# Designing an antibody Fv against a multiubiquitin domain-containing protein

The starting design was an antibody Fv that sat against the strands and loops of a multiubiquitin domain-containing protein from an unclassified Mesorhizobium, mainly through VH. All structures and binding changes described here were predicted by a model rather than measured.

Target sequence: MSDNEHGDKHDDKHDDNFEFYIDGTLYTTDQHHLTGLQIKTIGQVQGNFLLYEEAEGDKPDMAVSDGQTVTFNRGHVRHFFSVPPATFGWN

Starting design: VH: EVQLVESGGGLVQPGGSLRLSCAASGFTSRSGFRHWVRQAPGKGLEWVASIIPGAGVTYYADSVKGRFTISADTSKNTAYLQMNSLRAEDTAVYYCARSSRRYGDGLSLDLDYWGQGTLVTVSS VL: DIQMTQSPSSLSASVGDRVTITCRASQDISNYLAWYQQKPGKAPKLLIYSASSLQSGVPSRFSGSRSGTDFTLTISSLQPEDFATYYCQQGYYGNVYITFGQGTKVEIK

Here is the predicted structure of the unmutated complex.
């Protein structure tokens, strides 16, 4: 008997799901690759907000453009955050 | 304990330049905001500029665009305000403040910690 | 740009009075409004965030409310330490242009 009601509490971590955070909230995907736009869509990020990935140490955090491909690896949880666009005054 | 300490204020002639510093201690947030807010003598509060230190994304009030540059050095937990082409109306106490991201409410810009302020006087 | 219209610009009150200060946004800002208290020679201090949430360490006589684009700070029973200038501030989600109201000075009657 089981269609996800039985042992499905143990399936997510073992079915090649990849974990990542957006603004402190955990998400999963079964895709090895997502674009920045796809990541923002999963996280319901406002369309004009920019996506950034947290860097380690004192390195700058890096923008993830909408068309940029992010590759997920098992056991490596990626950490993203979103920010409003910079002000209009420098165009 | 969270502390913000401004420095670098002083007397400067119109057209001159000055660099303010805001050293933070007791907390680090790369994804939060650091702000500069100024208050002219006898006047209200005016937002000047903001930065997200980890990403380097910057935001400016119209009154200072092109003249002021906000920056941050995350290794020193310090933000800076480079003020160029100073005018008499830039005379004010300059406060450093921060905002942290609040879970569940999106981006909040409440200024929960403030420094003591540093006085900038632009006068001939 | 969002304009914050704060009223009154000043008021006189006695200890024990109920004091109400209003702030109106020129457009919808959801609940992204904060209230600050500032005493002469001091930095502002956050009282209320998200329109109605009391900051830690702030006495419960302070409260905030929202009706559409109208926001209210209430001091239920004014104390001697509450004579100060109060500012509202919007930090609207999706817009990082921070705007303060012009301030309300609360003075001893």
């Amino acid at each position: 008997m089981s269609d996800n009601e039985h042992g499905d509490k143990h399936d997510d971590k073992h079915d090649d799901n990849f974990e990542f955070y957006i603004d402190g909230t955990l998400y999963t995907t079964d895709q090895h690759h997502l674009t920045g736009l796809q990541i923002k869509t999963i996280g319901q990020v406002q369309g004009n907000f920019l996506l950034y990935e947290e860097a380690e140490g004192d390195k700058p955090d890096m923008a993830v453009s909408d068309g940029q491909t992010v590759t997920f690896n098992r056991g490596h949880v990626r950490h993203f955050f979103s920010v409003p666009p910079a002000t209009f005054g420098w165009n | 304990e969270v502390q913000l300490v401004e420095s670098g204020g002083g007397l400067v002639q119109p057209g001159g330049s000055l660099r303010l510093s805001c050293a933070a201690s007791g907390f680090t947030s790369r994804s939060g905001f650091r702000h500069w807010v100024r208050q002219a003598p006898g006047k209200g509060l005016e937002w000047v500029a903001s930065i997200i230190p980890g990403a380097g994304v910057t935001y400016y009030a119209d009154s200072v665009k092109g003249r002021f540059t906000i920056s941050a050095d995350t290794s020193k937990n310090t933000a800076y305000l480079q003020m160029n082409s100073l005018r008499a109306e830039d005379t004010a106490v300059y406060y450093c403040a921060r905002s942290s991201r609040r879970y569940g409410d999106g981006l909040s810009l409440d200024l929960d910690y403030w420094g003591q302020g540093t006085l900038v006087t632009v006068s001939s | 740009d969002i304009q914050m219209t704060q009223s009154p610009s000043s008021l006189s009150a006695s200890v024990g009075d109920r004091v109400t200060i209003t702030c109106r946004a020129s457009q919808d800002i959801s609940n992204y409004l904060a209230w600050y208290q500032q005493k002469p020679g001091k930095a502002p201090k956050l009282l209320i965030y998200s329109a109605s949430s009391l900051q830690s360490g702030v006495p419960s006589r302070f409260s905030g409310s929202r009706s559409g684009t109208d926001f209210t700070l209430t001091i239920s029973s004014l104390q001697p330490e509450d004579f100060a200038t109060y500012y509202c501030q919007q930090g609207y989600y999706g817009n990082v242009y921070i705007t303060f109201g012009q301030g309300t000075k609360v003075e001893i009657k």

Numbering is sequential along each chain. Binder residues are marked VH or VL; unmarked residues belong to the target.

CDR-H2 covered a largely hydrophobic surface. VH Ile52 touched target Val83, VH Ala55 met Tyr52 and Phe81, and VH Val57 met Tyr52 and Ala86. VH Tyr59 lay along Pro84, Ala86 and Thr87 and hydrogen-bonded to the Pro84 backbone. VL Val96 also touched Pro84, and VL Tyr93 rested on Phe49. Among the polar contacts, VH Arg30 and VH Arg101 formed salt bridges with Asp61 and Asp23, respectively.

## Step 1: VH Ile52Phe and VH Leu107Phe

Within the binder, these changes greatly decreased predicted affinity for the target. VH Ile52 had rested against target Val83, while VH Leu107 had no stable contact. The variant could not be placed reliably. A phenylalanine may have been too bulky beside Val83, although the substitutions were not tested separately. The starting design remained the baseline.

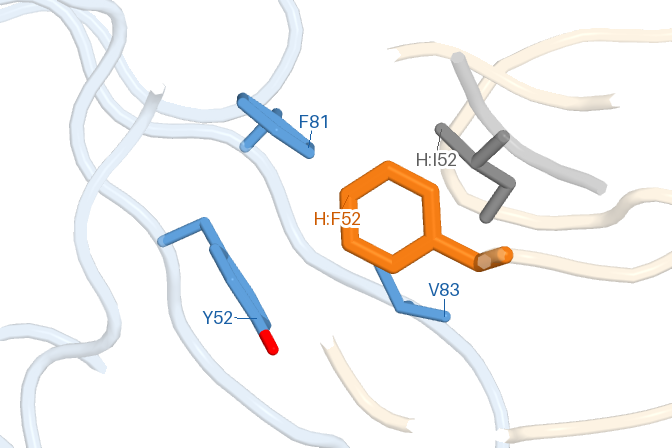
VH Ile52Phe is shown with target Tyr52, Phe81 and Val83, with the old side chain gray, the new one orange and target residues blue. In every panel, a dashed line is a polar contact in that particular model; some don't hold up in repeat predictions, and the text doesn't count them.

## Step 2: VH Ile52Val, VH Thr58Ser and VL Asn95Ile

When these were tried, binding held about steady, per the model. The smaller VH Val52 still reached target Val83, VH Ser58 made a backbone hydrogen bond with Thr87, and VL position 95 stayed out of contact. VH Val57 and VH Thr74 also gained contacts, but these brought no clear benefit, and the baseline was kept.

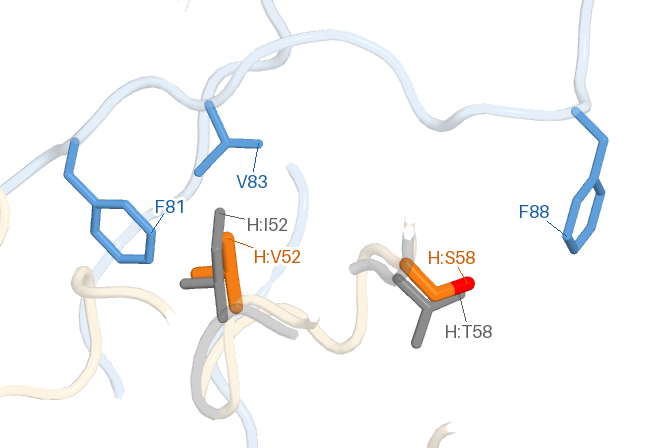
VH Ile52Val and VH Thr58Ser are shown with target Phe81, Val83 and Phe88.

## Step 3: VH Ile52Val, VH Leu111Phe and VL Tyr97Ile

Against the baseline, these substitutions were predicted to make a better binder. VH Val52 kept the contact with target Val83, which VH Val57 now joined. Both features had appeared in step 2 without a gain, and neither of the other positions steadily touched the target, so the contacts left the improvement unexplained. All three substitutions were carried forward.

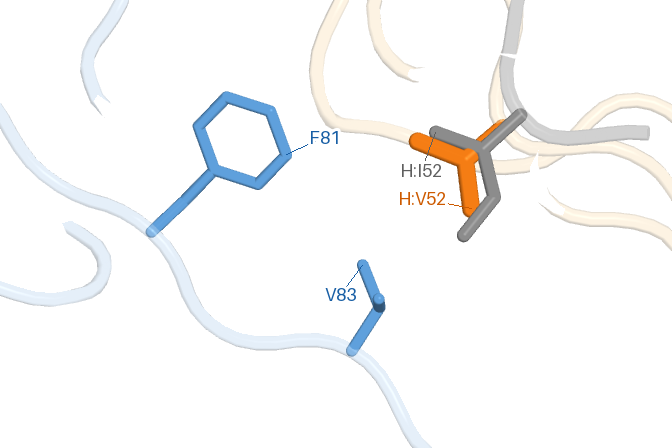
VH Ile52Val is shown with target Phe81 and Val83.

## Step 4: VH Ser31Asn, VH Tyr59Ala and VH Tyr103Met

Built from the new baseline, this variant was predicted to be much the weaker binder and was discarded. VH Ser31 had touched target Phe81, VH Tyr103 had touched Gly24, and VH Tyr59 had covered Pro84 and Ala86. No dependable pose emerged afterward. Alanine could supply neither the tyrosine's broad ring nor its hydrogen bond, a plausible part of the loss.

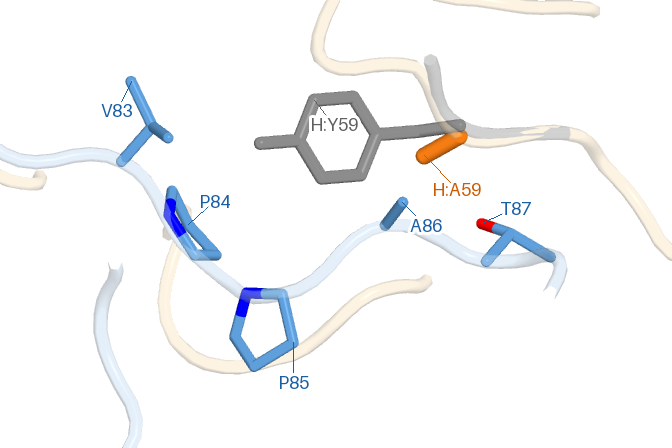
VH Tyr59Ala is overlaid on the earlier pose beside target Val83 through Thr87.

## Step 5: VH Arg30Lys, VH Ser100Pro and VL Tyr92Asn

The sequence containing these substitutions bound more tightly in the model and became the baseline. VH Lys30 preserved the arginine's salt bridge to target Asp61 and its hydrogen bonds to the Gly57 and Lys59 backbones. It added a bond to the Ala55 backbone and packing against Asp58. Lysine's compact charged tip may have fitted better among this loop's carbonyls. The other substituted positions made no stable contact, though indirect contributions remained possible.

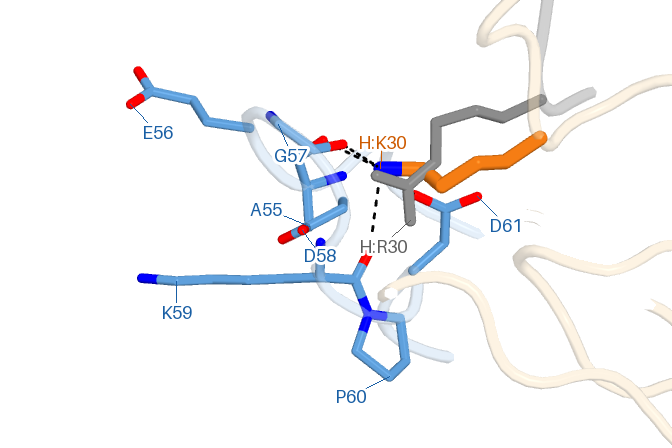
VH Arg30Lys is shown with the target loop from Ala55 to Asp61.

## Step 6: VH Phe33Gln, VH Tyr59Asn and VL Tyr93Thr

The interface after these substitutions was predicted to be far less stable, and the baseline stood. VH Phe33 and VH Tyr59 had both pressed against target Pro84, with VL Tyr93 grazing it. The model could not settle on a placement for the variant. Smaller polar side chains probably deprived Pro84 of the aromatic surroundings that suit a proline ring.

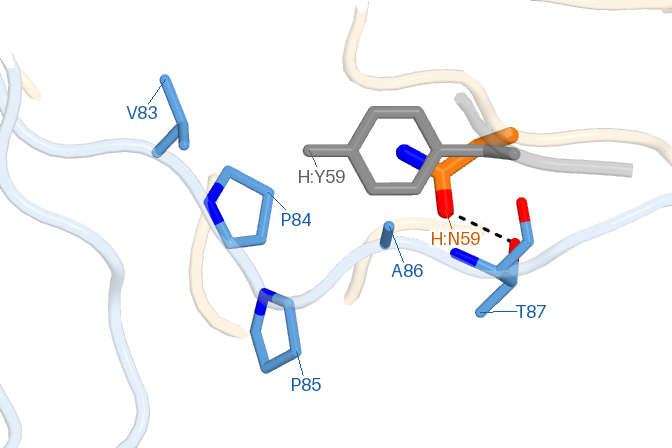
VH Tyr59Asn is shown with target Val83 through Thr87.

## Step 7: VH Tyr103Asn and VL Ser53Thr

These changes increased the binder's predicted affinity, and both were kept. VH Tyr103 had lain against target Asp23 and Gly24, which the asparagine only brushed; VL position 53 stayed out of contact. VH Arg101 left Asp23 and Ser82 to pair with Glu54, while VH Arg102 took up a salt bridge with Asp23. Giving each arginine its own acidic partner may have outweighed the lost packing.

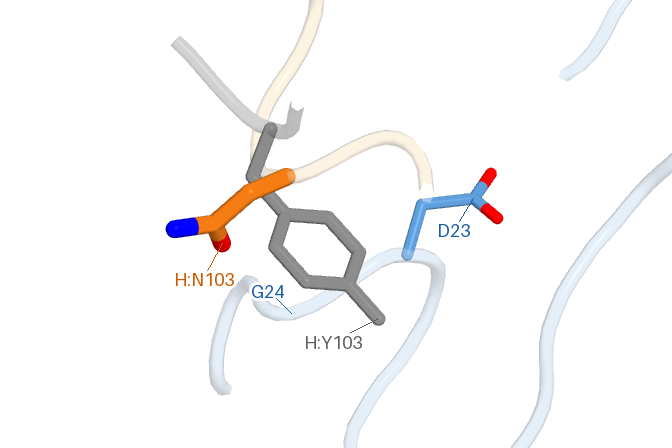
VH Tyr103Asn is shown with target Asp23 and Gly24.

## Step 8: VH Lys30Arg, VH Asn103Pro and VH Gly106Pro

With these in place, modelled binding dropped sharply, so none was retained. VH Arg30 still paired with target Asp61 but lacked lysine's bond to Ala55. Neither proline held a contact, and the salt bridges gained in step 7 disappeared as VH Arg101 returned to Asp23. Proline restricts the backbone and may have denied CDR-H3 its favorable shape.

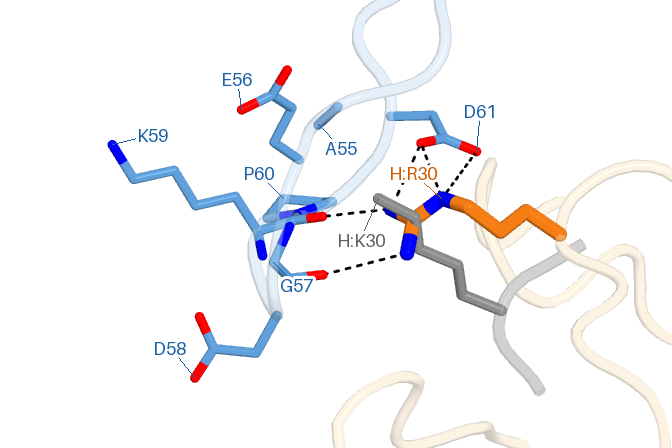
VH Lys30Arg is shown with target Ala55 through Asp61.

## Step 9: VH Lys30Glu, VH Gly104Ala and VL Tyr93Leu

Against the baseline, this set was predicted to leave a far poorer binder and was dropped. VH Glu30 lost the lysine's hold on the target loop, plausibly through repulsion by Asp61. VH Ala104 lost the glycine's backbone hydrogen bond with Asp23. VL Leu93 packed against Pro84, which the tyrosine had only skimmed, but this apparently could not compensate.

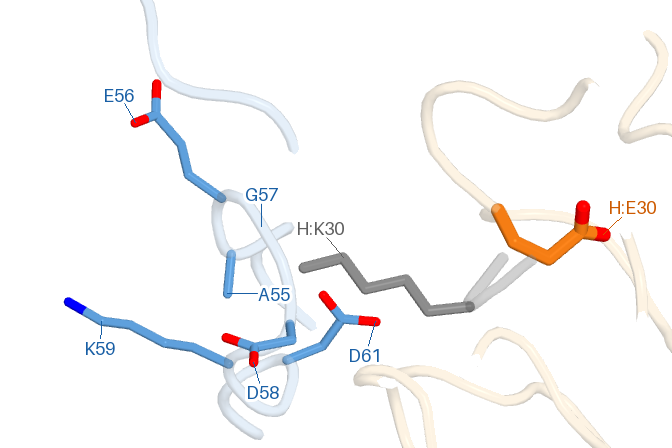
VH Lys30Glu is shown with target Ala55 through Lys59 and Asp61.

## Step 10: VH Gly54Pro and VL Tyr93Phe

This variant of the baseline was computed to be a much weaker binder and was set aside. VH Gly54 had bonded backbone to backbone with target Asp61, and VL Tyr93 had lightly touched Phe49 and Pro84. The new pose was uncertain. Proline lacks an amide hydrogen and glycine's flexibility, so it may have disrupted the Asp61 bond, though its effect was not isolated.

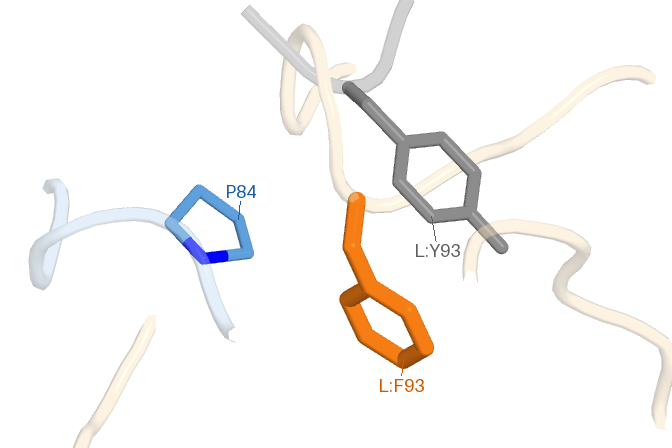
VL Tyr93Phe is shown with target Pro84.

## Step 11: VH Thr58Ile and VL Tyr93Phe

The sequence containing this pair was predicted to bind far more loosely, leaving the baseline unchanged. VH Ile58 kept the threonine's backbone bond with target Thr87, and VL Phe93 went from the tyrosine's glancing contact to packing against Val83 and Pro84. Each substitution removed a hydroxyl, but the contacts did not explain the loss.

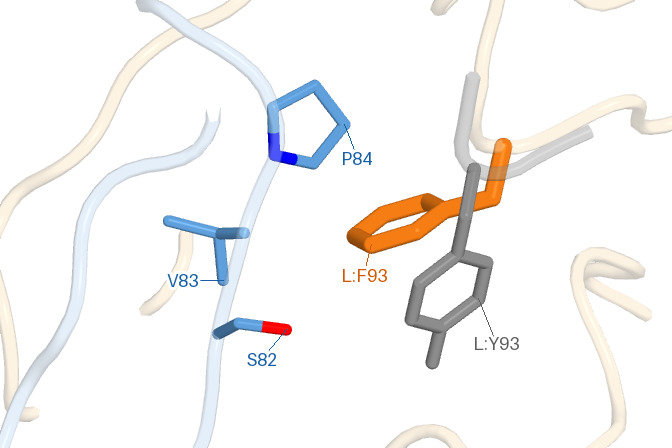
VL Tyr93Phe is shown with target Ser82, Val83 and Pro84.

## Step 12: VH Gly54Arg, VL Tyr93Trp and VL Gly94Asn

The resulting interface was expected to be much less stable, and the set was rejected. VH Arg54 kept the backbone bond to target Asp61, added a salt bridge there, and bonded to the Ala55, Gly57 and Lys59 backbones. Meanwhile, VH Lys30 lost its bonds to Gly57 and Lys59, suggesting that the positive side chains competed for one site. VL Trp93 packed against Pro84 and VL Asn94 bonded to Gln46, replacing faint contacts without rescuing the variant.

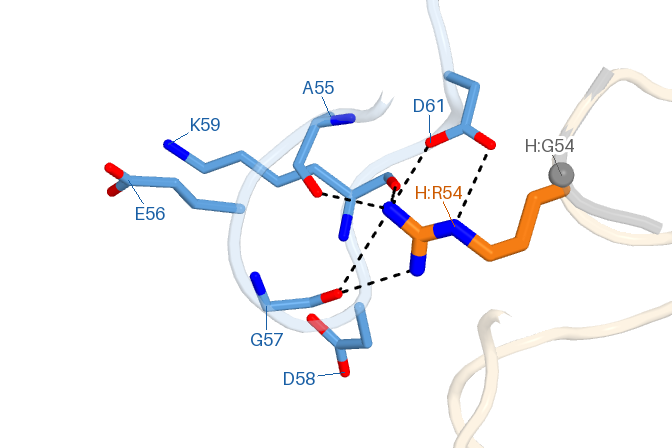
VH Gly54Arg is shown with target Ala55 through Lys59 and Asp61.

## Step 13: VH Tyr59Phe and VL Val96Ala

These changes sharply decreased the binder's computed affinity and were not kept. Both original residues had touched target Pro84, and the variant had no reliable placement. Phenylalanine kept the ring but lacked the hydroxyl for bonding to the Pro84 backbone, while alanine offered less packing surface than valine. Either loss, or both, could have mattered.

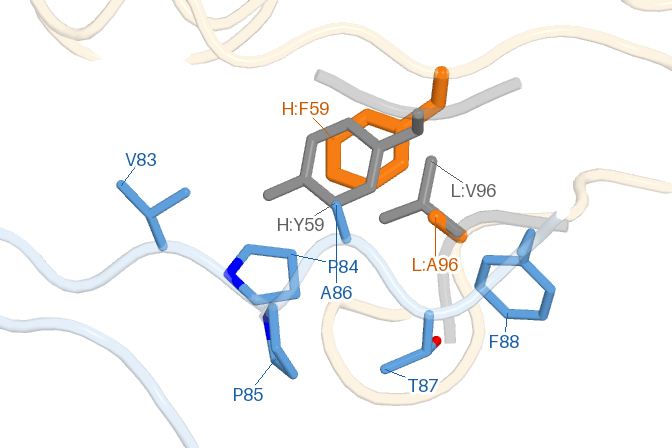
VH Tyr59Phe and VL Val96Ala are shown with target Val83 through Phe88.

## Step 14: VH Lys30Phe, VH Phe33Arg and VH Tyr59Trp

When these were tried, binding fell steeply, per the model, and the baseline stayed. No trustworthy pose was found. Phenylalanine could not reproduce the charge pairing of VH Lys30 with target Asp61, and tryptophan may have fitted poorly where VH Tyr59 met Pro84. VH Phe33 had no steady contact in this baseline, so its part was unclear.

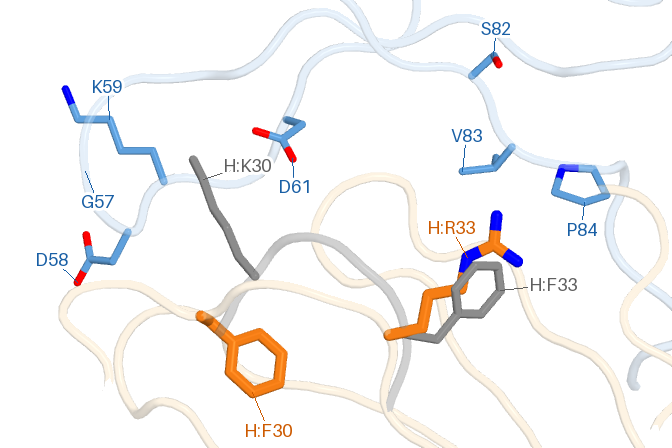
VH Lys30Phe and VH Phe33Arg are overlaid on the earlier pose with target Gly57 through Lys59, Asp61 and Ser82 through Pro84.

## Step 15: VH Gly54Lys, VH Arg102Asp and VL Val96Thr

Against the baseline, this combination was predicted to give a far poorer binder and was discarded. The pose shifted. VH Lys54 added a salt bridge to target Asp61 and bonds to Ala55 and Gly57, while VH Lys30 lost its backbone partners, echoing step 12. VH Asp102 lost the arginine's links to Asp23 and Ser82, consistent with charge repulsion, and the more polar VL Thr96 no longer held Pro84.

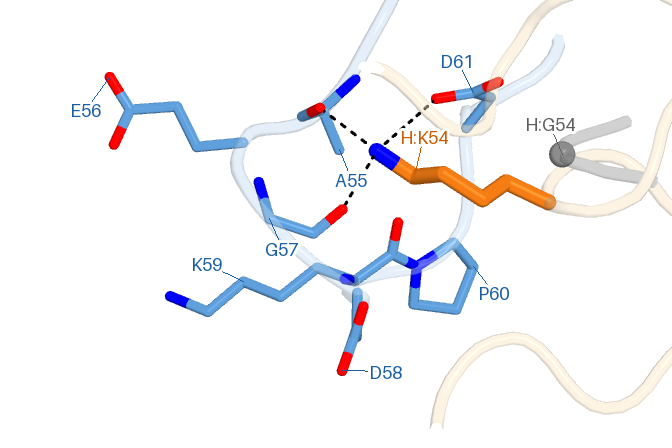
VH Gly54Lys is shown with target Ala55 through Asp61.

## Step 16: VH Lys30Trp, VH Tyr59Leu and VH Arg102Asn

Built from the same baseline, this variant was by far the weaker binder in the model and went no further. Its position on the target was unresolved. The substitutions removed the charges facing target Asp61 and Asp23 along with the tyrosine over Pro84, so several anchors probably weakened together.

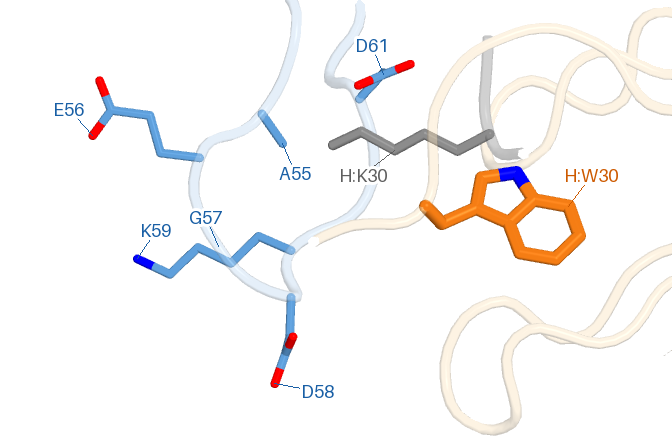
VH Lys30Trp is shown with target Ala55 through Lys59 and Asp61.

## Step 17: VH Ala55Asp, VH Arg101Ile and VH Arg102Gln

The sequence carrying these was computed to bind much more loosely and was not adopted. It could not be positioned with confidence. VH Ala55 had nestled against target Tyr52 and Phe81, where burying a carboxylate would probably be costly. Replacing the arginines also removed the positive partners of Glu54 and Asp23.

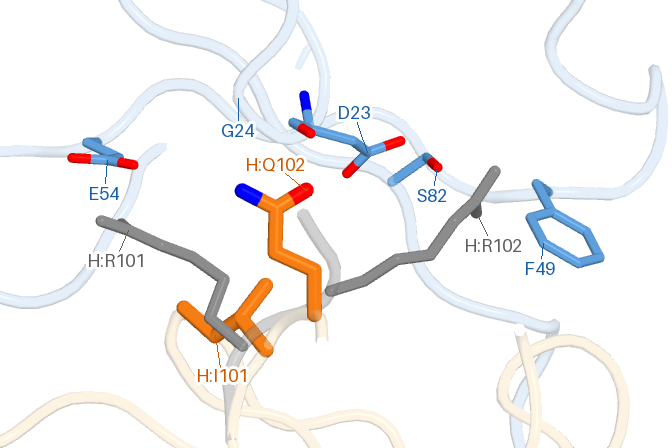
VH Arg102Gln and VH Arg101Ile are overlaid on the earlier pose with target Asp23, Gly24, Phe49, Glu54 and Ser82.

## Step 18: VH Tyr59Asp, VH Arg102Phe and VH Asn103Asp

After these substitutions, the modelled interface was far less stable, and the baseline was retained. No convincing pose emerged. Aspartate could hardly replace the VH Tyr59 ring over target Pro84, Ala86 and Thr87. Near Asp23, losing the charge of VH Arg102 while making the lightly touching VH Asn103 acidic may have turned attraction into repulsion.

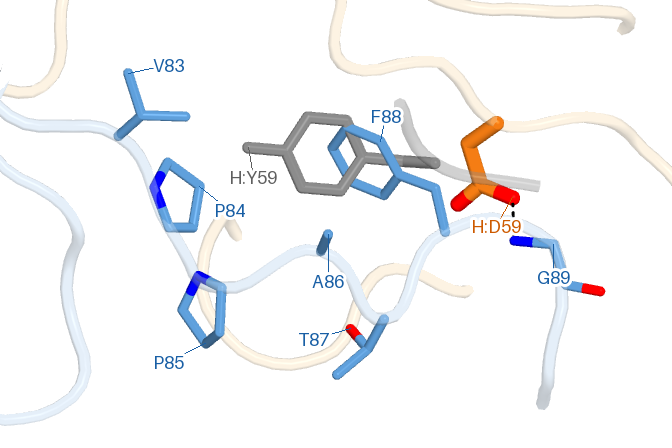
VH Tyr59Asp is shown with target Val83 through Gly89.

## The final design and what the target wants

The best design was the one made in step 7. It was predicted to bind far better than the start, with moderate confidence in its interface. It carried Arg30Lys, Ile52Val, Ser100Pro, Tyr103Asn and Leu111Phe in VH, and Ser53Thr, Tyr92Asn and Tyr97Ile in VL.

Final design: VH: EVQLVESGGGLVQPGGSLRLSCAASGFTSKSGFRHWVRQAPGKGLEWVASIVPGAGVTYYADSVKGRFTISADTSKNTAYLQMNSLRAEDTAVYYCARSPRRNGDGLSLDFDYWGQGTLVTVSS VL: DIQMTQSPSSLSASVGDRVTITCRASQDISNYLAWYQQKPGKAPKLLIYSASTLQSGVPSRFSGSRSGTDFTLTISSLQPEDFATYYCQQGNYGNVIITFGQGTKVEIK

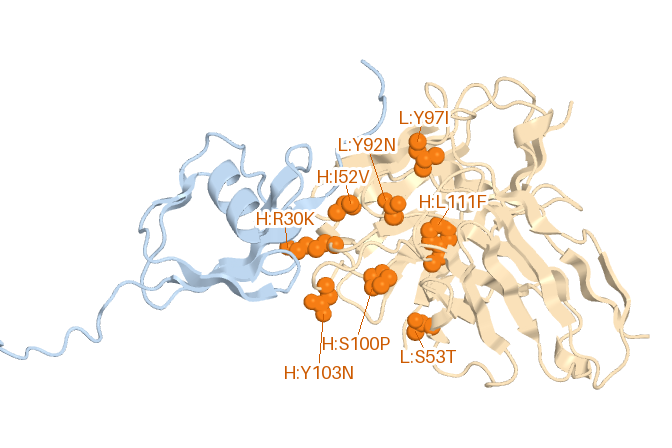
The final complex is shown with the target pale blue, the binder pale orange and side chains that differ from the start as orange spheres.

Because substitutions came in groups, preferences at single positions remained inferences. The predictions favored well-spaced positive charges facing the target's acidic loops: VH Lys30 at Asp61 and the nearby backbone, VH Arg101 at Glu54, and VH Arg102 at Asp23. They also favored glycine at VH positions 54 and 104, where the backbone bonded to Asp61 and Asp23, respectively.

On the hydrophobic surface around target Tyr52, Phe81 and Val83, the predictions favored small nonpolar side chains, namely VH Val52, VH Ala55 and VH Val57. Target Pro84 was best served by VL Val96 and by VH Tyr59, with both its ring and its hydroxyl.

The predictions argued against replacing VH Tyr59 or even the lightly touching VL Tyr93, since every variant that did so fared far worse. They also disfavored designs with an aromatic ring at VH position 52, a competing positive charge at VH position 54, prolines at VH positions 103 and 106, or acidic side chains facing the target's acidic loops or hydrophobic surface.